# Antibody Fv mutations against a Bacillota HIT-like protein

The target is a HIT-like protein from Bacillota.

Target sequence: MDDCIFCKIANKEIPSTKIYEDEYVYAFLDLNPQAKHHALIIPKQHSLSDINDIDEDNCEIIGRMFYAAKKVSDILGISKSGVRIINNTGKDAHQTVRHIHIHVLGGQDMAERLI

Starting Fv, numbered sequentially along each chain: VH: EVQLVESGGGLVQPGGSLRLSCAASGFTFRKLEMNWVRQAPGKGLEWVGEILGKISSGTTHYAESVKGRFTISRDDSKNSLYLQMNSLKTEDTAVYYCARDHTYGDDDDDDDDDFDPWGQGTTVTVSS VL: DIVMTQTPLSLSVTPGQPASISCKSSQSYGEQVKRRFPNWVLQKPGQSPQRLIYELSKRASGVPDRFSGSGSGTDFTLKISRVEAEDVGVYYCMQDNFFLTFGQGTKLEIK

In silico complex, binder last:
């Protein structure tokens, strides 16, 4: 918990560039963008490490993260041109932070193949 | 209809203590980050500190000039924000404002224009 | 900390003439979030600060259209197309992307 960089970002313990925030989620710019626009969306609370922690009782936060992705897409000006949303879970997806998050990518043509 | 009303200001000697209150109405207080901002006589605006909303466990942050001496708290059941000021110095003399942060930008309609993030202020004078 | 630097610090303007206030931030938030930064507030003599411009260029309710905000990168400008007597006061730019920080203020006076 004290070692989680996304918790520190959500609690303003380290700086980030905020794009969007509501009661449940925080969205900020990725420092190493993989597209012209690259944002991360996290729940403010560290209750889920990845999608394997989702169950029927806790899945509402995922809906709030996707609602935030809509808001982030509007703010970044990419909602009409196209948005790719990615969750990486586990070793094969190269998840390095065990605080559930989604990437929002856009602002340029992105490869049609997913891998 | 958004209102923020500061109170608790007064005259206090250096080294003394004072507690300011901010009563909030017209919005969902528990959701919002709240801030204290001050203005010394003839000077500009200076951020004092903030307290985050309930889901962030009320985490607080302070300007370096007040860290260790001031404590921000909130009571969401009373829609109230507090500033406990200890070890007061003459340079703490200022008008103190509470202000809410525009952190929930998905009010997503023109309601943002109806929000006034500033109260009327309460004056603290630290003088011997 | 994000430092906001205003120029000029004081401004004396003949009524009906334009005025321009510059604000520079110590950090760029880039094009991705340009429309959320900065805010401008006005403090009239003897009053509390009041919001003037938010999200770079949006006027707060009740603010006349002679006020406009613009900018990009680290450079931002508040313009008043025709200064009126009621516009006297101190203008602050501020950012709220992280901890609140304010420019030093620009005192506007009528010549």
């Amino acid at each position: 918990m004290d070692d989680c960089i996304f918790c520190k970002i959500a609690n303003k313990e380290i700086p980030s560039t905020k794009i969007y925030e509501d009661e449940y989620v925080y969205a900020f710019l990725d420092l190493n963008p993989q597209a012209k626009h690259h944002a991360l969306i996290i729940p403010k609370q560290h209750s889920l490490s990845d999608i394997n922690d989702i169950d029927e009782d806790n899945c509402e936060i995922i809906g709030r993260m996707f609602y935030a992705a809509k808001k982030v897409s509007d703010i970044l000006g990419i909602s009409k041109s196209g948005v790719r949303i990615i969750n990486n879970t586990g070793k094969d997806a190269h998840q390095t932070v065990r605080h559930i998050h989604i990437h929002v990518l856009g602002g340029q043509d992105m490869a049609e193949r997913l891998i | 209809e958004v209102q923020l009303v500061e109170s608790g200001g007064g005259l206090v000697q250096p080294g003394g203590s004072l507690r300011l209150s901010c009563a909030a109405s017209g919005f969902t207080f528990r959701k919002l980050e709240m801030n204290w901002v001050r203005q010394a006589p003839g000077k500009g605006l200076e951020w004092v500190g903030e307290i985050l909303g309930k889901i962030s466990s009320g985490t607080t942050h302070y300007a370096e000039s007040v860290k260790g001496r001031f404590t921000i708290s909130r009571d969401d059941s009373k829609n109230s924000l507090y500033l406990q000021m200890n070890s007061l110095k003459t340079e703490d003399t200022a008008v103190y404002y509470c202000a809410r942060d525009h952190t929930y930008g998905d009010d997503d309609d023109d309601d943002d224009d109806d929000f006034d993030p500033w109260g009327q202020g309460t004056t603290v004078t630290v003088s011997s | 900390d994000i430092v906001m630097t205003q120029t000029p610090l004081s401004l004396s303007v003949t009524p009906g003439q334009p005025a321009s206030i510059s604000c520079k931030s110590s950090q760029s938030y880039g094009e991705q979030v340009k429309r959320r930064f900065p805010n401008w507030v006005l403090q009239k003599p003897g009053q509390s600060p009041q919001r003037l411009i938010y999200e770079l260029s949006k006027r707060a309710s009740g603010v006349p259209d002679r006020f406009s905000g613009s900018g990009s990168g680290t450079d931002f400008t508040l313009k008043i197309s025709r200064v009126e007597a009621e516009d006297v006061g101190v203008y602050y730019c501020m950012q709220d992307n992280f901890f609140l920080t304010f420019g030093q203020g620009t005192k506007l006076e009528i010549k």

Every structure and every effect on binding described here comes from computation, not experiment.

## Light-chain Phe98Gln

Light-chain Phe98Gln, placed in the starting sequence, appears unfavorable to predicted binding. In CDR-L3, the phenylalanine lies against target Lys12, Ile14 and Pro15. Glutamine hydrogen-bonds to Lys12 but gives up that packing, which suggests that polar bonds are a poor substitute for covering this patch. The starting design remains the parent sequence, the best so far and the base for the next candidate.

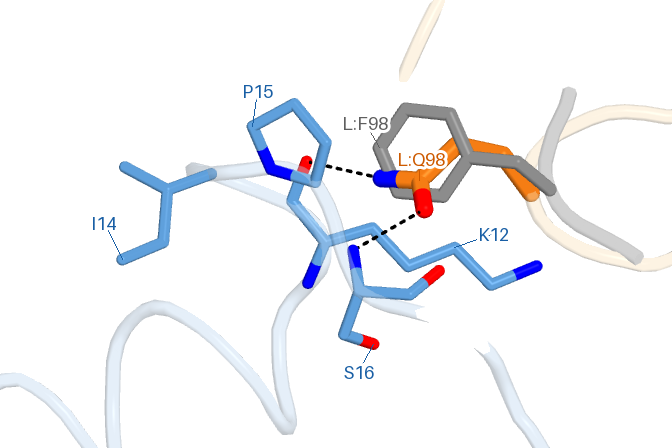
Light-chain Phe98Gln beside target Lys12, Ile14, Pro15 and Ser16, with the old side chain gray, the new one orange and target residues blue. Only one of the repeated predictions is pictured each time, with dashes for its possible hydrogen bonds; the text follows the consensus of the predictions, so the two can differ.

## Heavy-chain Glu50Asn and Asp106Trp, light-chain Gln32Tyr and Arg35Val

When these four mutations are modeled, the complex is about as stable as before, although the pose shifts. Heavy-chain Trp106 gains packing against target Asp22 and Glu23, and light-chain Tyr32 moves to target Thr17 and Leu31. Meanwhile, heavy-chain Asn50 loses the salt bridge to target Lys12, and light-chain Val35 lets go of target Asp74 and Ile75. Gains and losses may cancel, and none of the mutations is kept.

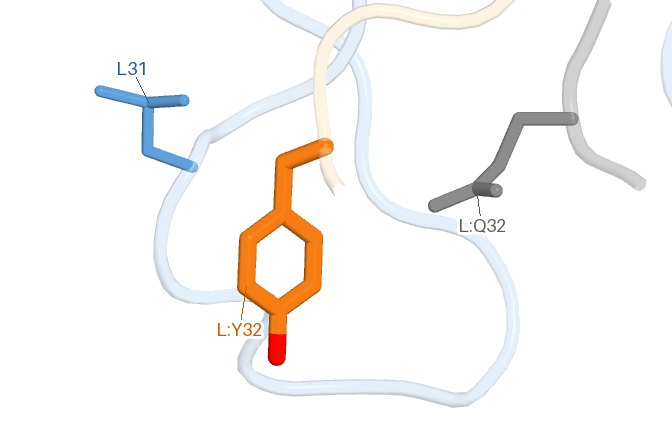
Light-chain Gln32Tyr near target Leu31, with the old binder laid onto the new pose.

## Light-chain Arg36Phe

Grafting light-chain Arg36Phe onto the parent sequence improves its predicted grip. The CDR-L1 arginine hydrogen-bonds to the backbone of target Ile19, whereas phenylalanine rests against Lys18 and Ile19. A neutral ring plausibly suits their hydrocarbon surfaces better than a positive charge beside a lysine. Some neighboring CDR-L1 contacts disappear, while heavy-chain Gly105 gains a backbone hydrogen bond with target Glu21. Phe36 joins the parent sequence.

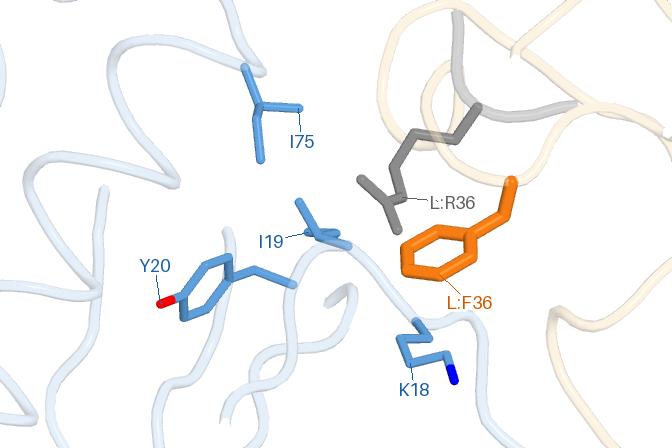
Light-chain Arg36Phe with target Lys18, Ile19, Tyr20 and Ile75.

## Light-chain Phe98Gln with Phe36 in place

Light-chain Phe98Gln is a large loss for predicted binding in this background. Glutamine keeps the main-chain hydrogen bond to target Lys12 and adds a bond to the backbone of target Ser16. The ring's packing against Lys12, Ile14 and Pro15 again disappears, which is the likely cost. Phe98 stays.

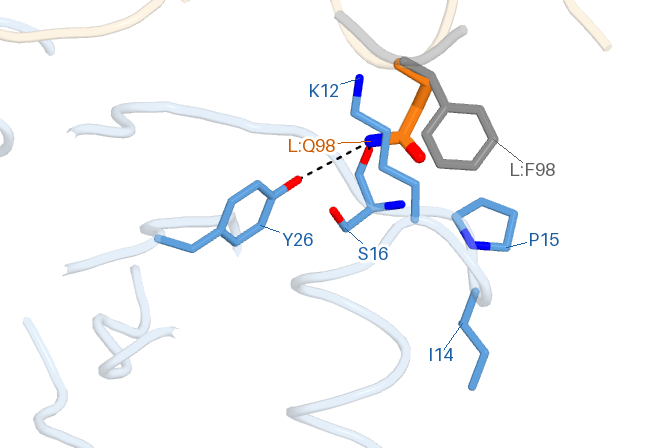
Light-chain Phe98Gln with target Lys12, Ile14, Pro15, Ser16 and Tyr26.

## Heavy-chain Arg30Tyr, Glu50Gln and Gly105Lys, light-chain Asn97Asp

The prediction places this candidate far below the parent sequence. Heavy-chain positions 30 and 50 lose their salt bridges to target Glu23 and Lys12, respectively, and position 105 loses its backbone bond with target Glu21. Light-chain Asp97 still bonds to the backbone of target Lys18 but no longer packs against that residue. These losses may add up, but none can be singled out. The candidate is dropped.

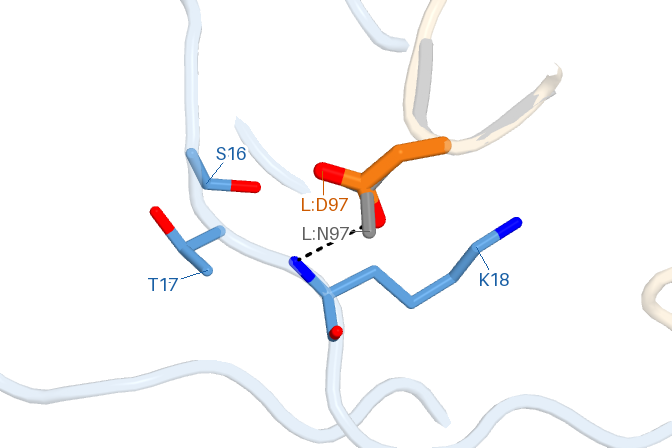
Light-chain Asn97Asp with target Ser16, Thr17 and Lys18.

## Heavy-chain Arg30Gln, Ser56Leu and Thr103Leu, light-chain Gly30Leu

For this combination, predicted binding is higher. Three positions with little or no contact now reach the target: heavy-chain Leu56 in CDR-H2 meets target Ala10 and Lys44, heavy-chain Leu103 in CDR-H3 meets target Glu21, and light-chain Leu30 meets target Leu29. Even charged residues have carbon stems that leucine can cover. The added packing seems to outweigh the salt bridge lost between heavy-chain Arg30 and target Glu23, though individual contributions are unresolved. All four mutations are carried forward.

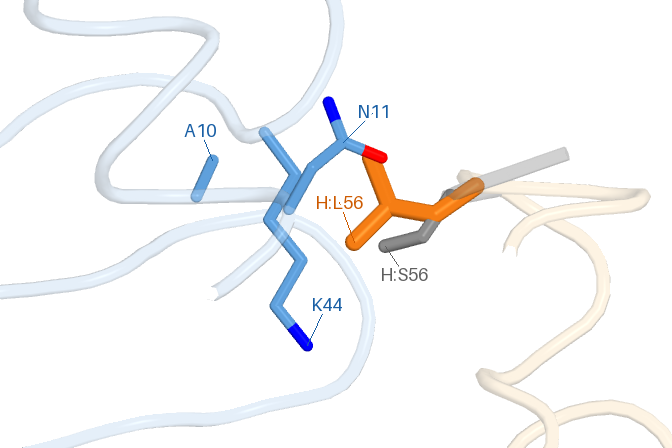
Heavy-chain Ser56Leu with target Ala10, Asn11 and Lys44.

## Light-chain Asn97Gln

Light-chain Asn97Gln seems inconsequential for predicted binding. In this parent sequence, the CDR-L3 asparagine only grazes target Lys18. The longer glutamine lies against it and hydrogen-bonds to its backbone, so the contacts do not explain the lack of benefit. Asn97 is retained.

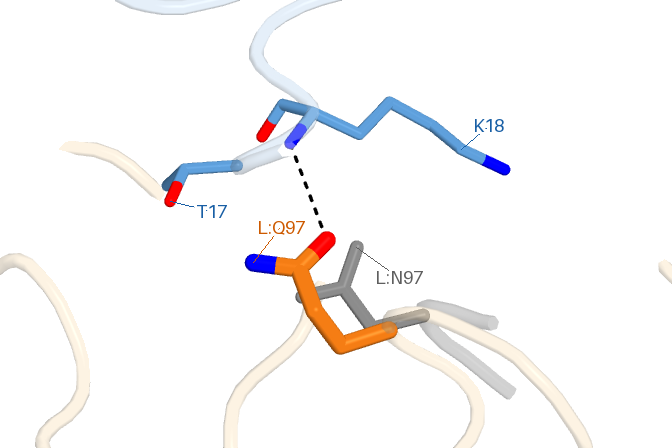
Light-chain Asn97Gln with target Thr17 and Lys18.

## Light-chain Asn97Gln and Phe98Gln

When light-chain Asn97Gln and Phe98Gln are modeled together, the complex is destabilized. Gln97 makes only glancing contacts, and Gln98 holds on to target Pro15 while losing Lys12 and Ile14. Since Asn97Gln alone is neutral, removal of the ring is the probable cause. Neither mutation is kept.

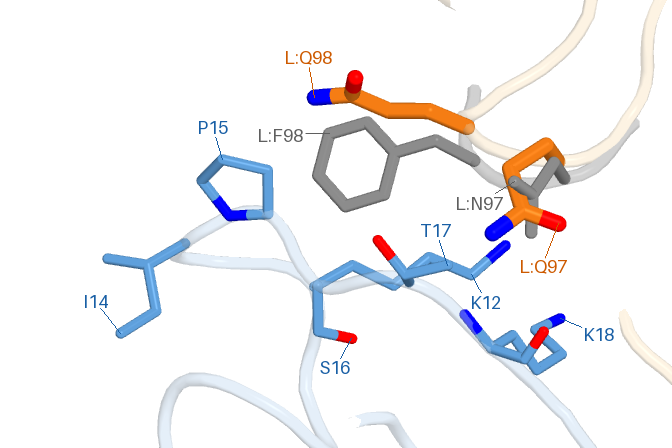
Light-chain Phe98Gln and Asn97Gln with target Lys12 and Ile14 through Lys18.

## Heavy-chain Glu50Asp and Leu103His, light-chain Gln32Phe and Val33Gln

Adding these mutations to the parent sequence loosens its predicted grip. Light-chain Phe32 spreads over target Ile19, Leu29, Ile75 and Leu76, but its neighbor Gln33 trades packing against Ile19 and Ile75 for a bond to the backbone of target Lys18. In the heavy chain, Asp50 preserves the salt bridge to target Lys12 without the packing, and His103 loses contact with target Glu21. One well-placed ring apparently cannot offset the scattered losses, and the parent sequence stands.

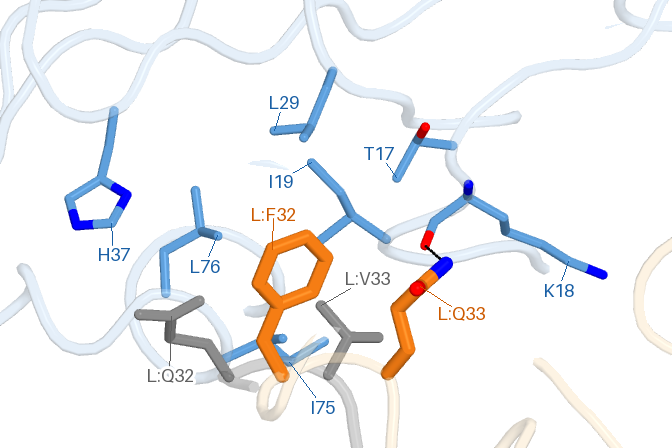
Light-chain Gln32Phe and Val33Gln with target Lys18, Ile19, Leu29, Ile75 and Leu76.

## Heavy-chain Leu56Thr, Leu103Ile and Tyr104Pro, light-chain Phe98Gln

This set is a large loss for predicted binding. In the parent sequence, the two heavy-chain leucines cover target Ala10, Lys44 and Glu21, and light-chain Phe98 covers the patch around target Ile14. The candidate cannot be placed reliably on the target, so its contacts offer no explanation. Phe98Gln is a suspect because it is unfavorable alone, but the others may contribute. All four are discarded.

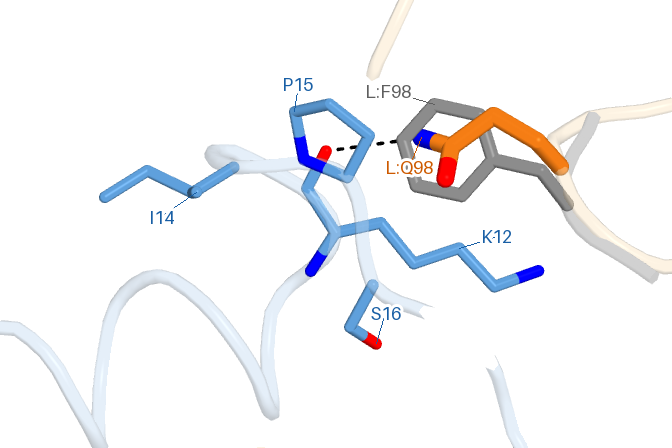
Light-chain Phe98Gln with target Lys12, Ile14, Pro15 and Ser16.

## Heavy-chain Glu50Asp, light-chain Leu30Gly, Phe98Leu and Phe99Trp

Computation puts this candidate far below the parent sequence. Heavy-chain Asp50 has no stable hold on target Lys12, and light-chain Gly30 loses target Leu29. Light-chain Leu98 reaches target Lys12 and Pro15 but misses Ile14, while light-chain Trp99 lies against Lys12 as the phenylalanine does. The three smaller side chains probably leave the interface underfilled, though their effects cannot be separated. Nothing is carried forward.

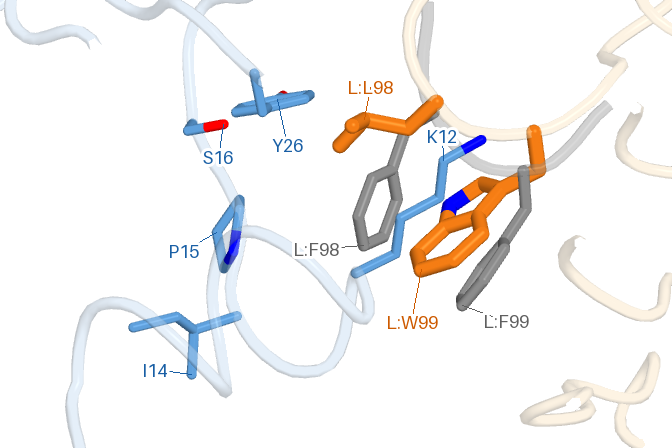
Light-chain Phe98Leu and Phe99Trp with target Lys12, Ile14, Pro15, Ser16 and Tyr26.

## Heavy-chain Glu33His, light-chain Tyr29Asp

With heavy-chain Glu33His and light-chain Tyr29Asp, expected binding is higher. The CDR-H1 glutamate forms a salt bridge with target Lys12 but also sits close to the like charge of target Glu21. Histidine gives up the bridge and replaces that likely repulsion with a hydrogen bond to Glu21.

Light-chain Asp29 hydrogen-bonds to target Thr17, where the tyrosine makes no lasting contact. Nearby, light-chain Gln27 and Gln32 gain bonds to target Thr17 and His37, respectively, while some packing against target Ile75 and Leu76 is lost. Either mutation could drive the gain, and both enter the parent sequence.

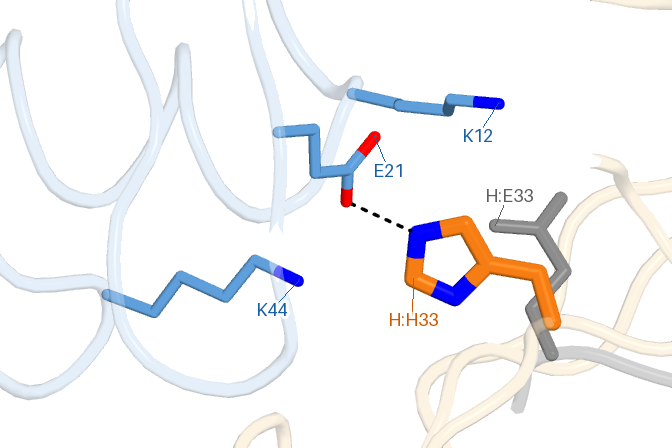
Heavy-chain Glu33His with target Lys12, Glu21 and Lys44.

## Heavy-chain Asp106Pro

Heavy-chain Asp106Pro appears to make little difference to predicted binding. The CDR-H3 aspartate has no consistent partner, and proline settles against target Asp22. That contact may be too peripheral to matter, and the mutation is not adopted.

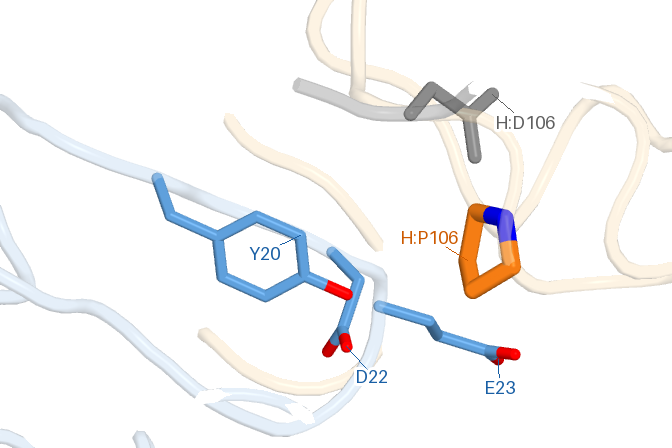
Heavy-chain Asp106Pro with target Tyr20, Asp22 and Glu23, the old binder laid onto the new pose.

## Light-chain Leu30Asp

Modeling light-chain Leu30Asp leaves the stability of the complex essentially unchanged. In the current parent sequence, this CDR-L1 leucine no longer makes a persistent target contact, and aspartate makes none either. That probably explains why such different side chains are interchangeable here. Leu30 stays.

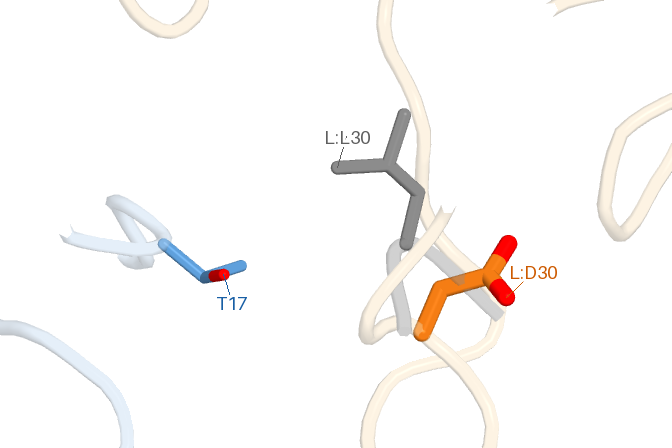
Light-chain Leu30Asp near target Thr17.

## Heavy-chain Tyr104Pro and Asp106Pro

Grafting heavy-chain Tyr104Pro and Asp106Pro onto the parent sequence leaves its predicted grip about the same. Position 104 loses its backbone hydrogen bond with target Glu21 and only skims Tyr20 and Glu21, while Pro106 brushes target Tyr67. Prolines might compensate by stiffening the loop, but the contacts do not settle this. The pair is not kept.

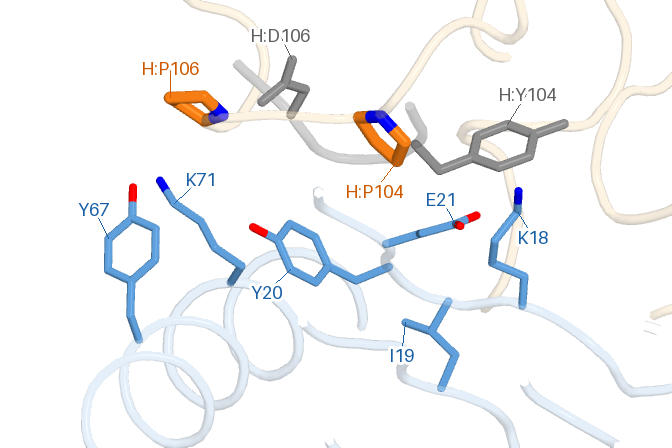
Heavy-chain Tyr104Pro and Asp106Pro with target Lys18 through Glu21, Tyr67 and Lys71.

## Heavy-chain Lys31Asn, Leu52Val and Leu56Tyr, light-chain Phe36Trp

Together, these mutations are a large loss for computed binding. In the heavy chain, Asn31 still meets target Glu23, and Tyr56 adds contact with target Asn11 and a hydrogen bond to target Lys44, but the shorter Val52 loses target Lys12. Light-chain Trp36 gives up the packing against target Ile19 and Ile75 and scarcely reaches the surface. A poor fit of the larger ring and reduced cover of Lys12 are both plausible causes. The parent sequence is retained.

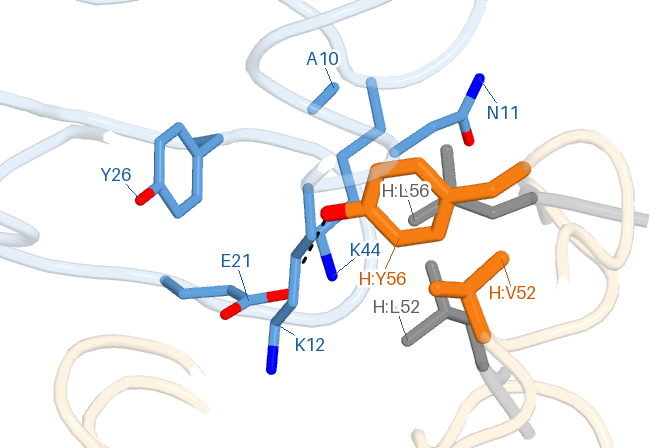
Heavy-chain Leu56Tyr and Leu52Val with target Ala10, Asn11, Lys12 and Lys44.

## Heavy-chain Asp106Pro and Asp113Tyr

The prediction places heavy-chain Asp106Pro with Asp113Tyr about level with the parent sequence. Neither CDR-H3 aspartate engages the target steadily. Pro106 gains a hydrogen bond from its backbone to target Tyr67, while Tyr113 finds no partner, suggesting that both positions are marginal. Neither mutation is adopted.

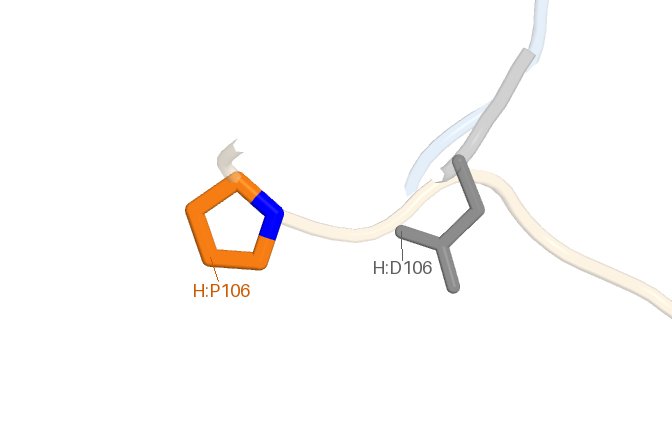
Heavy-chain Asp106Pro, with the old binder laid onto the new pose and no target residue close enough to draw.

## The resulting sequence and what the predictions favor

The best design overall carries heavy-chain Arg30Gln, Glu33His, Ser56Leu and Thr103Leu with light-chain Tyr29Asp, Gly30Leu and Arg36Phe. It is predicted to bind far better than the starting Fv, and its interface is modeled with confidence.

Final Fv: VH: EVQLVESGGGLVQPGGSLRLSCAASGFTFQKLHMNWVRQAPGKGLEWVGEILGKILSGTTHYAESVKGRFTISRDDSKNSLYLQMNSLKTEDTAVYYCARDHLYGDDDDDDDDDFDPWGQGTTVTVSS VL: DIVMTQTPLSLSVTPGQPASISCKSSQSDLEQVKRFFPNWVLQKPGQSPQRLIYELSKRASGVPDRFSGSGSGTDFTLKISRVEAEDVGVYYCMQDNFFLTFGQGTKLEIK

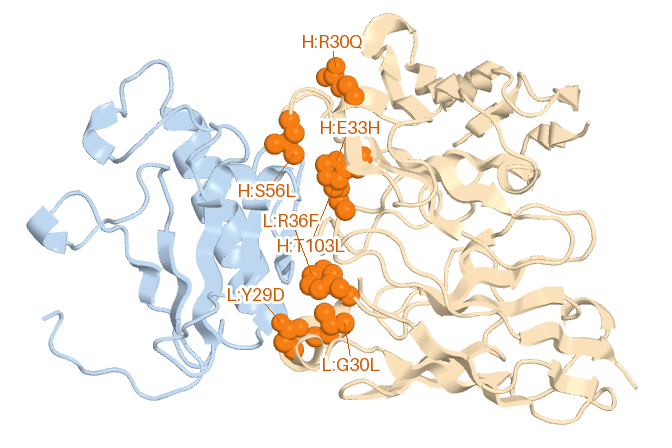
The whole final complex, with the target pale blue, the binder pale orange and side chains that differ from the start as orange spheres.

The predictions favor phenylalanine at two light-chain positions: 98, over target Lys12, Ile14 and Pro15, and 36, against target Ile19 and Ile75. Single mutations support both choices. Target Lys12 is further enclosed by light-chain Phe99 and heavy-chain Leu52, His61 and Glu50, whose length and charge allow both packing and a salt bridge. Glu50 is replaced only in combinations, one of them neutral, so it is not shown to be essential.

Grouped mutations also favor leucines at heavy-chain 56 and 103, covering target Ala10 and Lys44 and target Glu21 and Asp22, respectively. They likewise favor a non-acidic hydrogen-bond partner for target Glu21 at heavy-chain 33, together with a partner for target Thr17 at light-chain 29. Light-chain 30 and heavy-chain 104, 106 and 113 tolerate the changes tried in the final background, without predicted gain.

The clearest change to avoid is glutamine at light-chain 98. Combinations that shorten the side chains around target Lys12 usually fare poorly too, including one that also enlarges light-chain 36 to tryptophan. Overall, the predictions favor adding hydrogen bonds while keeping both phenylalanines packed against the target.